An arginine projects from a helix at one side of this binding site, next to a patch of leucine, valine and proline. The target was a DUF3572 domain-containing protein from an unclassified Shinella, and the binder was an antibody Fv, numbered here sequentially along each chain. All structures and binding outcomes were computed predictions, not measurements.

Target sequence: MKSQKDTAAGQDADATAVAILGWLAGEPELLSRFLALTGVSPAEVRSAVNDPGFLAGLLDFLMSHEPTLIAFSEATGIAPEAVVNAHSILSGPFGGGDV

Starting design: VH: QVQLPESGPRLVKPSETLSLTCSVSGESISNSKYEWTWIRQHPGKGLEWIGNIDSRGRTNYSPSLKTRLTISIDTSKNQFYLRLNSATAADTAVYYCARVEADPEDDSSTPGIMDVWGQGTTVTVSS VL: DIVMTQSPLSLPVTPGEPASISCRSSQSLRDDLGFNYLDWYLQKPGQSPQLLIYLASLRASGVPDRFSGSGSGTYFTLKISRVEAEDVGVYYCMQNYQLPPTFGQGTKVEIK

Predicted structure:
């Protein structure tokens, strides 16, 4: 199976996950919680956007708590459905089954 | 519990070499998650970064000290070292070692976060 | 090198009242993602420095929530919402955006 990142849908999914990270950069309490839950150190933030697992983790973080997902959507204009779709694409073999 | 005691001579004569040891306990110096750093604090002044070293021996040095500076590591002793040649009175300071979280996948030599510090050791350079 | 400038350099405080320290950098510390690589350290009397804040706004482990950091780009602030006697010491900002990391001059906070 080819990498989902090599498609237009995979690139849109990555962009959605990166938008979450950019939003979290201005949300210190949420960012702190995300880093604690994932075990990602502050030093790793600079390179983390190249890690598909980190990007999938950002999507998981929003999807696991509806008020956070809604707050992100209201702040950025990105629909909650775009987050759900991005998660399906980046979560590996099982992601396509949820769409 | 991670501790980073510094040790070495408290008095160094001008033109001689300032040599310090940082002994790491409670953590392996070989852990690629971390880098190891020397910082100094001049009398009545602020903090100055000296340089760092990772577990593979790769170093970065302050440009102002680079020509006189050597930082080295001995993973078998769980220690890293500072050597500053041709000491002058301007090198009188409290010297600290510190642990830095670093990204093992990042070769860009960017600085990190100093999350654990030693207690500091005073070195005086005087005739 | 990135020059870090703190203000004020001396800050007498009354316990229970707020305190604020500013830090300015000679160039932006903000990356393309929006993260600001600015840390705050506290050196209490007779002690080594301790990390308080990293990434401009995140508290290090064990740091009370009366400490908060904010700012972006070239201007940053550390606030103490209600100063306690144990908060005395010298506060340093430090950029870890690029080598060599550089510190501000320090702000001495003391009870007055």
């Amino acid at each position: 199976m080819k990498s989902q990142k090599d498609t237009a849908a995979g690139q849109d999914a990555d962009a959605t996950a990166v938008a979450i990270l950019g939003w979290l950069a201005g949300e210190p309490e949420l960012l702190s919680r995300f880093l604690a839950l994932t075990g990602v150190s502050p030093a790793e933030v600079r390179s983390a956007v190249n890690d598909p697992g980190f990007l999938a983790g950002l999507l998981d973080f929003l999807m696991s708590h509806e008020p956070t997902l809604i707050a992100f959507s209201e702040a950025t204009g990105i629909a909650p459905e775009a987050v759900v779709n991005a998660h399906s694409i980046l979560s590996g073999p099982f992601g396509g089954g949820d769409v | 519990q991670v501790q980073l005691p510094e040790s070495g001579p408290r008095l160094v004569k001008p033109s001689e070499t300032l040599s310090l040891t940082c002994s790491v306990s409670g953590e392996s110096i070989s852990n690629s998650k971390y880098e190891w750093t020397w910082i100094r604090q001049h009398p009545g002044k602020g903090l100055e970064w000296i340089g760092n070293i990772d577990s593979r021996g790769r170093t970065n040095y302050s440009p102002s000290l680079k020509t006189r500076l050597t930082i080295s590591i001995d993973t078998s002793k769980n220690q890293f070292y500072l050597r500053l040649n041709s000491a002058t009175a301007a090198d009188t300071a409290v010297y600290y070692c510190a642990r830095v979280e670093a990204d093992p996948e990042d070769d860009s030599s960017t600085p990190g976060i100093m999350d654990v510090w030693g207690q500091g050791t005073t070195v005086t350079v005087s005739s | 090198d990135i020059v870090m400038t703190q203000s004020p350099l001396s800050l007498p405080v009354t316990p229970g009242e707020p305190a604020s320290i500013s830090c300015r950098s000679s160039q932006s510390l903000r990356d393309d993602l929006g993260f600001n690589y600015l840390d705050w350290y506290l050196q209490k009397p007779g002690q080594s420095p301790q990390l308080l804040i990293y990434l401009a706004s995140l508290r290090a482990s064990g740091v009370p929530d009366r400490f908060s950091g904010s700012g972006s780009g070239t201007y940053f602030t550390l606030k103490i919402s209600r100063v306690e006697a144990e908060d005395v010491g010298v506060y340093y900002c430090m950029q870890n955006y690029q080598l060599p990391p550089t510190f501000g001059q320090g702000t001495k906070v003391e009870i007055k």

Each variant was compared with the parent sequence, the best design up to that point.

## Light-chain L58K

Light-chain Leu58, in CDR-L2, rested against the target's Pro28, Leu31 and Ser32. The L58K variant was predicted to bind far worse. It could not be placed reliably on the target, perhaps because a charged lysine suited this largely nonpolar patch poorly.

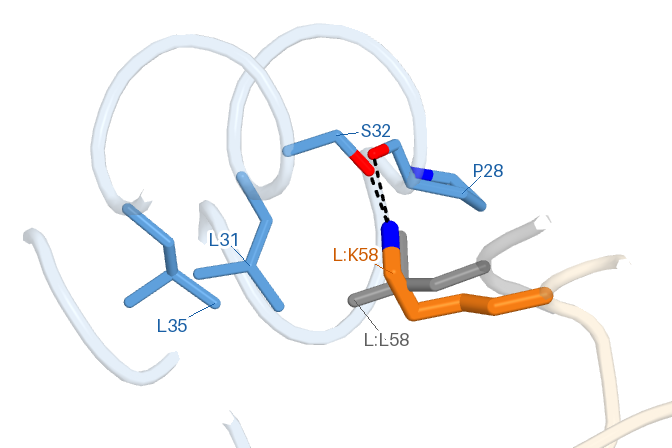
Light-chain L58K near target Pro28, Leu31, Ser32 and Leu35, with the old side chain gray, the new one orange and target residues blue. Dashes in these pictures mark polar contacts in a single prediction; the discussion ignores those that don't recur across predictions.

## Light-chain R59K

R59K replaced the neighboring light-chain arginine, which formed a salt bridge with target Glu29. The predicted call was essentially no change in binding. Lys59 found no lasting partner, suggesting that the bridge contributed little.

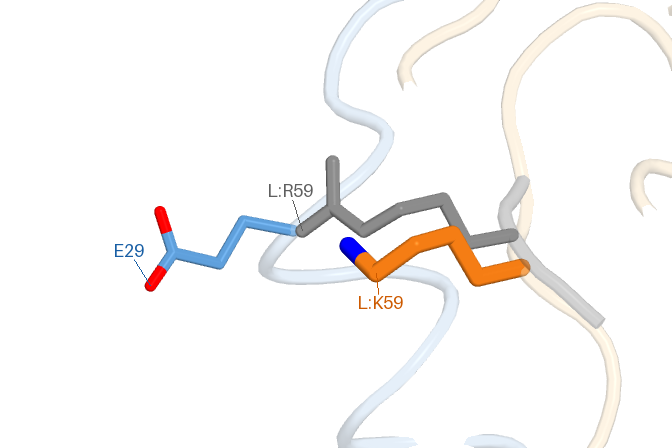
Light-chain R59K beside target Glu29.

## Light-chain F35V

Light-chain Phe35, in CDR-L1, nestled among target Leu21, Ala25, Leu31 and Val45. For F35V, the prediction was much weaker binding. Valine reached only Leu21, so this hydrophobic pocket apparently needed a larger side chain.

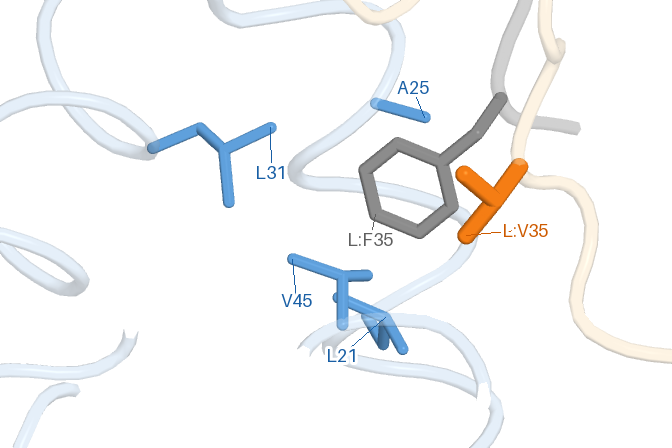
Light-chain F35V with target Leu21, Ala25, Leu31 and Val45.

## Heavy-chain V100N and light-chain F35P

V100N/F35P changed the same light-chain ring along with heavy-chain Val100, a CDR-H3 residue with no consistent target contact. This variant was expected to bind far worse. Asn100 also stayed clear of the target, while Pro35 touched only Leu21. The underfilled pocket was again a plausible cause, although the two changes were not separated.

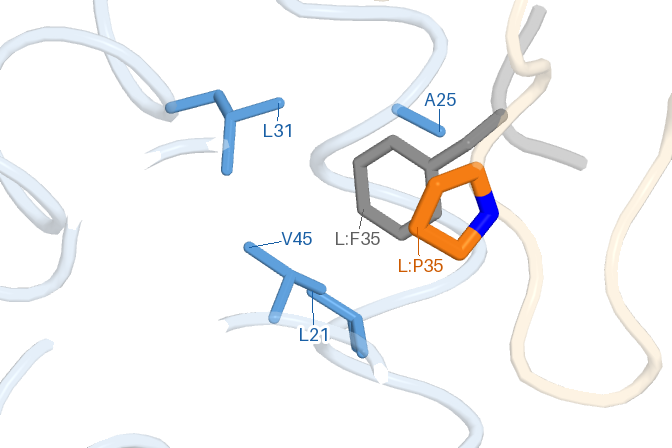
Light-chain F35P with target Leu21, Ala25, Leu31 and Val45.

## Light-chain Y97E

Light-chain Tyr97, in CDR-L3, only grazed target Arg46. With Y97E, modelled binding stayed about level. Glu97 made a backbone hydrogen bond to Arg46 but no salt bridge, which may explain why the opposite charge brought no benefit.

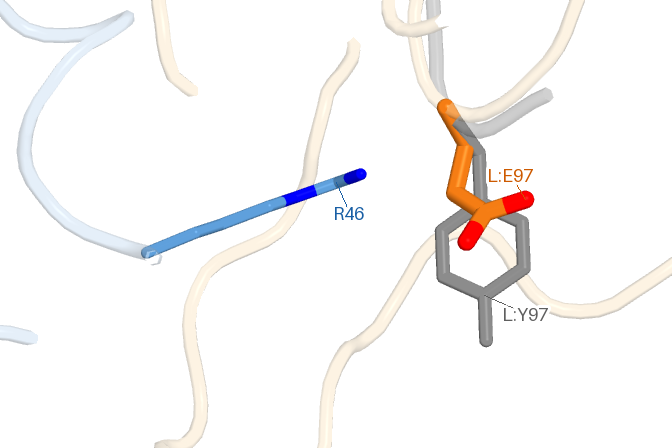
Light-chain Y97E beside target Arg46.

## Light-chain L33Y

Light-chain Leu33, in CDR-L1, leaned on target Val49. For L33Y, the predicted call was little difference. Tyrosine kept that contact, reached Val18 and Leu21, and hydrogen-bonded to Asn50. The extra contacts alone did not explain the flat result.

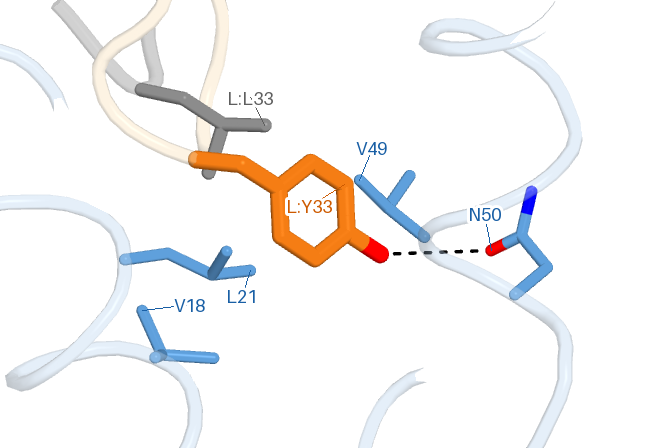
Light-chain L33Y with target Val18, Leu21, Val49 and Asn50.

## Light-chain L58F

L58F put a ring where light-chain Leu58 met target Pro28, Leu31 and Ser32. The variant was predicted to bind worse. Phe58 kept the first two contacts, but heavy-chain Ile113 lost touch with target Pro42, hinting that the bulkier residue shifted the antibody's seating.

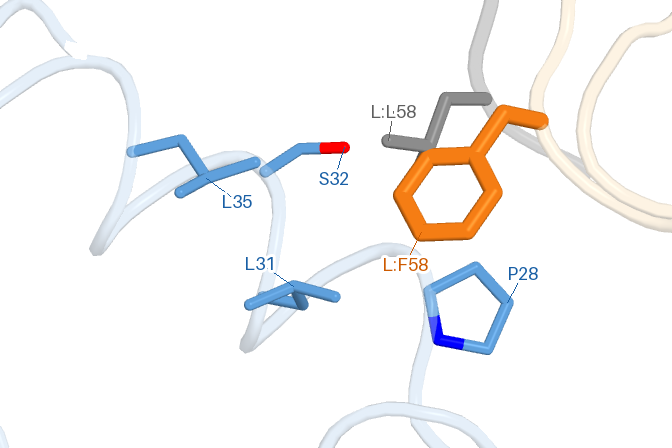
Light-chain L58F near target Pro28, Leu31, Ser32 and Leu35.

## Heavy-chain E101H and light-chain Y37I

Heavy-chain Glu101, in CDR-H3, brushed target Ser41, Pro42 and Ala43, while light-chain Tyr37, in CDR-L1, lay against Arg46. For E101H/Y37I, the prediction was reduced binding. His101 touched Ala43 and Ile37 still met Arg46. An aromatic face may have suited the arginine better than isoleucine did, but neither change could be blamed individually.

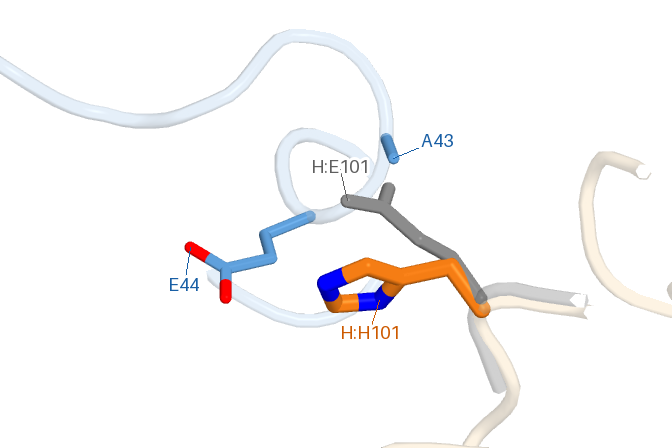
Heavy-chain E101H near target Ala43 and Glu44, with the old binder laid onto the new pose.

## Light-chain S57G/L58F

Light-chain Ser57 and Leu58 both contacted target Pro28, with the leucine also covering Leu31 and Ser32. S57G/L58F was modelled as a weaker binder. Glycine scarcely reached Pro28, and although Phe58 kept all three of leucine's partners, heavy-chain Ile113 again left target Pro42. Shrinking the neighbor apparently did not accommodate the ring.

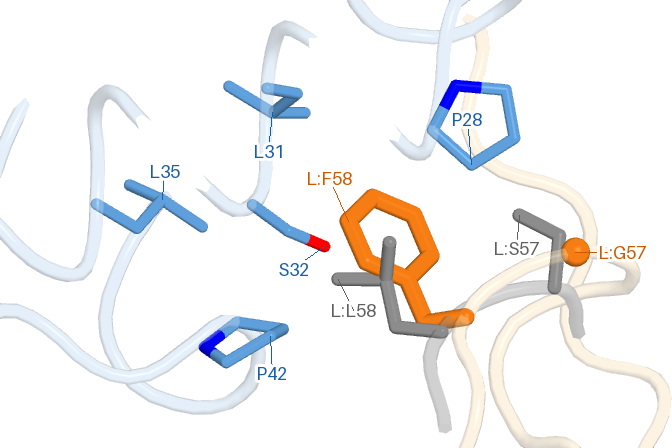
Light-chain S57G/L58F with target Pro28, Leu31, Ser32, Leu35 and Pro42.

## Light-chain F35Y

F35Y added a hydroxyl to the light-chain ring lodged among target Leu21, Ala25, Leu31 and Val45. The variant was predicted to bind better and became the parent sequence. Tyr35 kept all four contacts and hydrogen-bonded to the Leu21 backbone, probably anchoring a ring that already fitted. Light-chain Leu33 also settled against target Leu21 and Gly22, while the salt bridge to Glu29 disappeared.

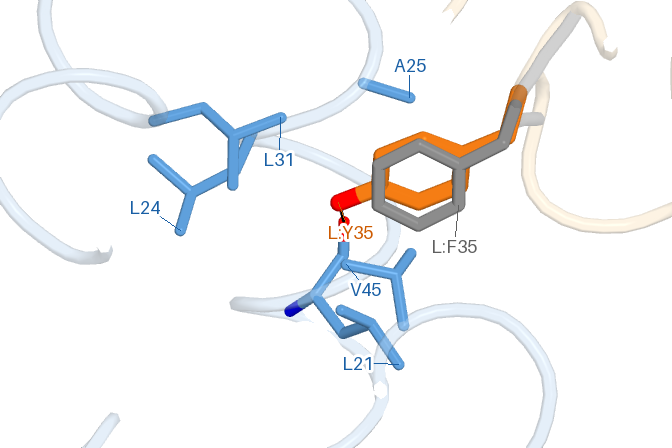
Light-chain F35Y with target Leu21, Leu24, Ala25, Leu31 and Val45.

## Heavy-chain D103E

Heavy-chain Asp103, in CDR-H3, hydrogen-bonded to target Ser47. For D103E, the predicted call was a large loss of binding. Glu103 lay against Ala43 and Arg46 and no longer made that bond. With the charge unchanged, the extra methylene had probably carried the carboxylate out of position.

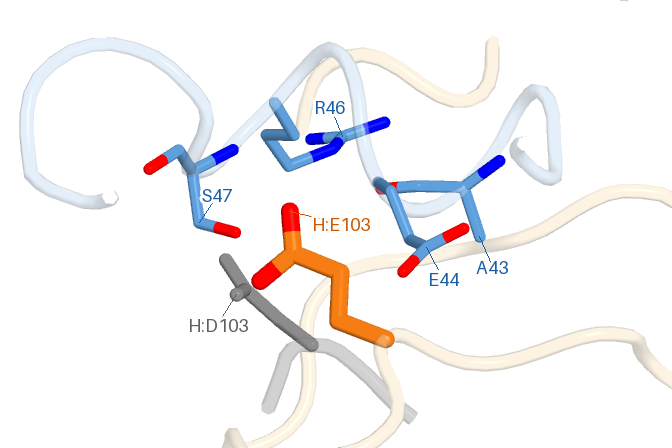
Heavy-chain D103E with target Ala43, Glu44, Arg46 and Ser47.

## Heavy-chain E101F and light-chain Y97W

In this parent sequence, heavy-chain Glu101 hydrogen-bonded to target Ser41, and light-chain Tyr97 only skimmed Arg46. E101F/Y97W improved predicted binding, and both changes were carried forward. Phe101 rested on Pro42, and Trp97 made a backbone hydrogen bond to Arg46. Aromatic rings often sit well against proline, but the gain could be credited only to the pair.

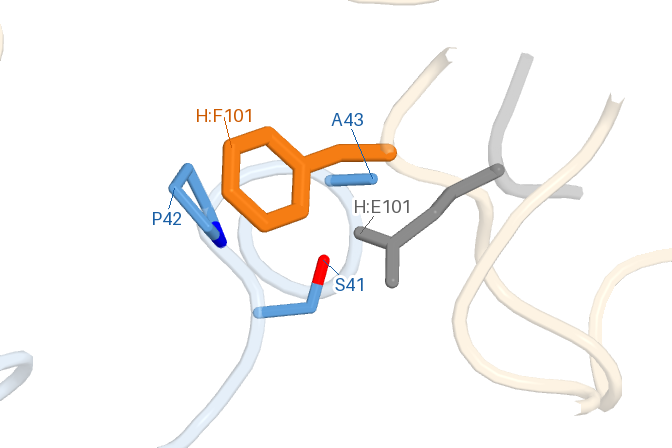
Heavy-chain E101F with target Ser41, Pro42 and Ala43.

## Light-chain N96W

Light-chain Asn96, in CDR-L3, held target Arg46 through hydrogen bonds, including a backbone one. The N96W variant was expected to bind better and became the next parent sequence. Trp96 kept the backbone bond and covered Ala43, while heavy-chain Phe101 gained contact with target Ser41, and light-chain Tyr37 with Val45. The added packing probably outweighed the lost polar contacts.

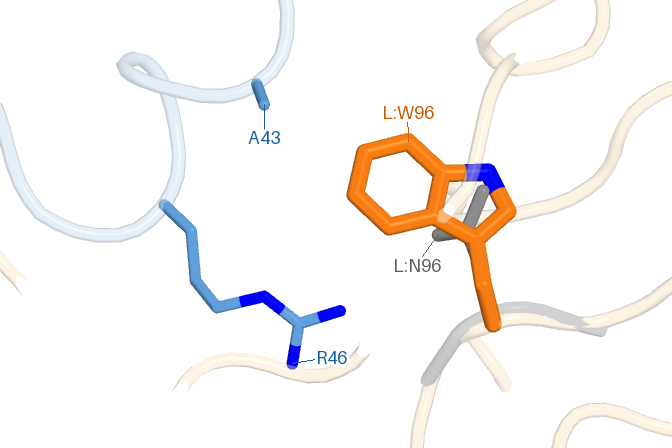
Light-chain N96W with target Ala43 and Arg46.

## Light-chain L55R

Light-chain Leu55, in CDR-L2, now sat against target Val45. For L55R, the prediction was sharply reduced binding. No dependable arrangement of the complex emerged, plausibly because a long, charged side chain could not fit against this hydrophobic surface.

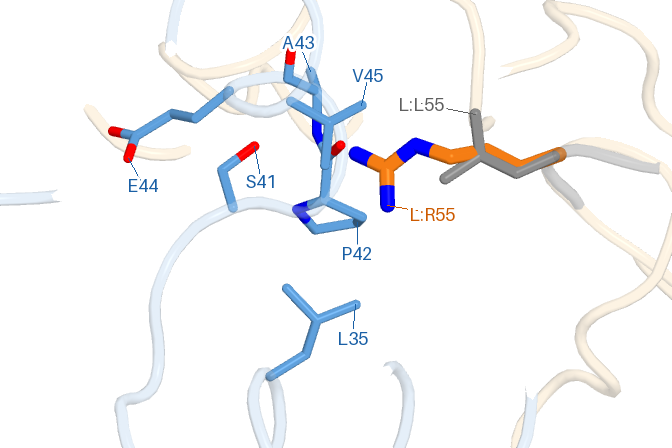
Light-chain L55R near target Leu35, Ser41, Pro42, Ala43, Glu44 and Val45, with the variant laid onto the earlier design's pose.

## Heavy-chain F101H

Heavy-chain Phe101 covered target Ser41 and Pro42. With F101H, the predicted call was about equal binding, so phenylalanine stayed. Histidine kept the Pro42 contact and hydrogen-bonded to Ser41, suggesting that either ring could serve. That cast some suspicion on light-chain Y37I in the earlier pairing with histidine, although the parent sequence had since changed.

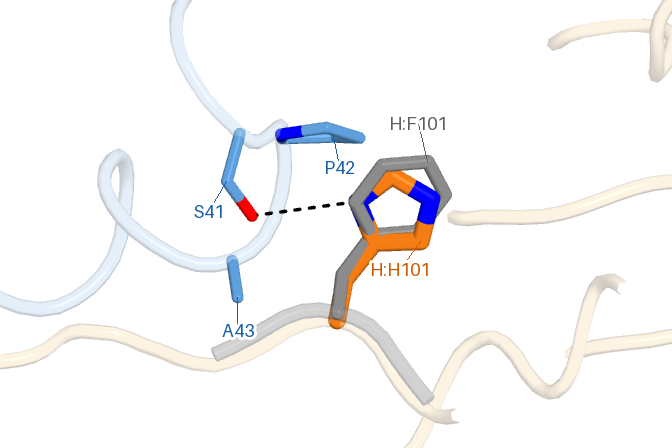
Heavy-chain F101H with target Ser41, Pro42 and Ala43.

## Light-chain L33I/Y35S

Light-chain Leu33 touched target Leu21 and Gly22, while Tyr35 filled its pocket and bonded to the Leu21 backbone. The L33I/Y35S variant was predicted to bind far worse. Ile33 met Leu21 and Val49, but Ser35 made only glancing contact with Ala25 and Val45. Losing the ring was the likelier cause, given the other small residues tried there, although this pair did not isolate it.

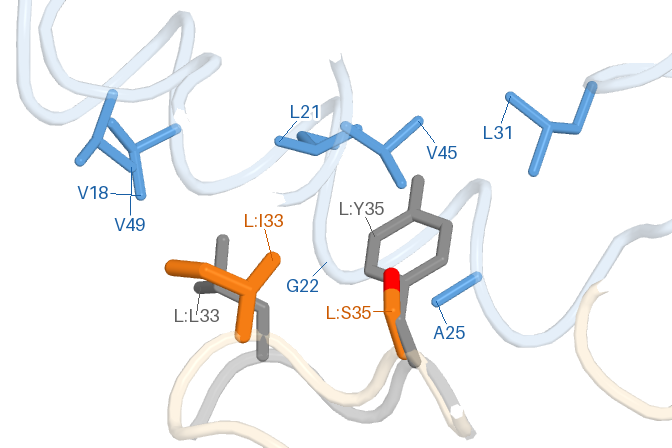
Light-chain L33I/Y35S with target Val18, Leu21, Gly22, Ala25, Leu31, Val45 and Val49.

## What the predictions favored

The best design carried heavy-chain E101F and light-chain F35Y/N96W/Y97W. It was predicted to bind far better than the starting design, with a confidently modelled interface.

Final design: VH: QVQLPESGPRLVKPSETLSLTCSVSGESISNSKYEWTWIRQHPGKGLEWIGNIDSRGRTNYSPSLKTRLTISIDTSKNQFYLRLNSATAADTAVYYCARVFADPEDDSSTPGIMDVWGQGTTVTVSS VL: DIVMTQSPLSLPVTPGEPASISCRSSQSLRDDLGYNYLDWYLQKPGQSPQLLIYLASLRASGVPDRFSGSGSGTYFTLKISRVEAEDVGVYYCMQWWQLPPTFGQGTKVEIK

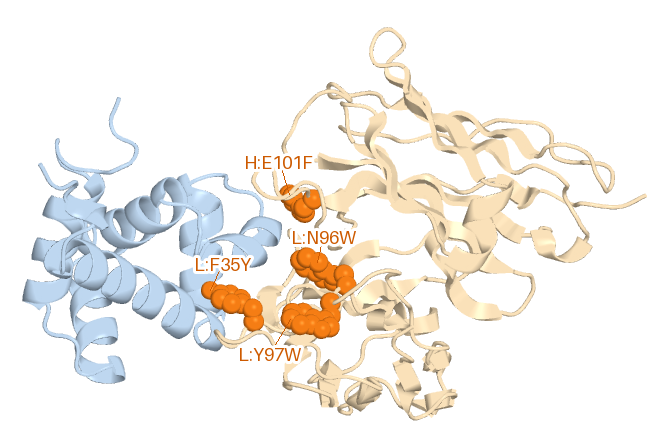
The final complex, with the target pale blue, the binder pale orange and side chains that differ from the start shown as orange spheres.

The predictions favored an aromatic ring at light-chain position 35 to fill the target's Leu21, Ala25, Leu31 and Val45 pocket, preferably tyrosine for its bond to the Leu21 backbone. They favored leucines at light-chain 55 and 58, against target Val45 and the Pro28 patch respectively. Around target Ala43 and Arg46, they preferred light-chain Trp96, accompanied by Tyr37 and Trp97, whose individual contributions remained uncertain. On the heavy chain, phenylalanine or histidine at 101 suited target Pro42, and the short Asp103 suited Ser47.

Light-chain 33, 59 and 97 tolerated the single changes tried. The predictions argued against small residues at light-chain 35, positive charges at 55 or 58, phenylalanine at 58, and lengthening heavy-chain Asp103 to glutamate.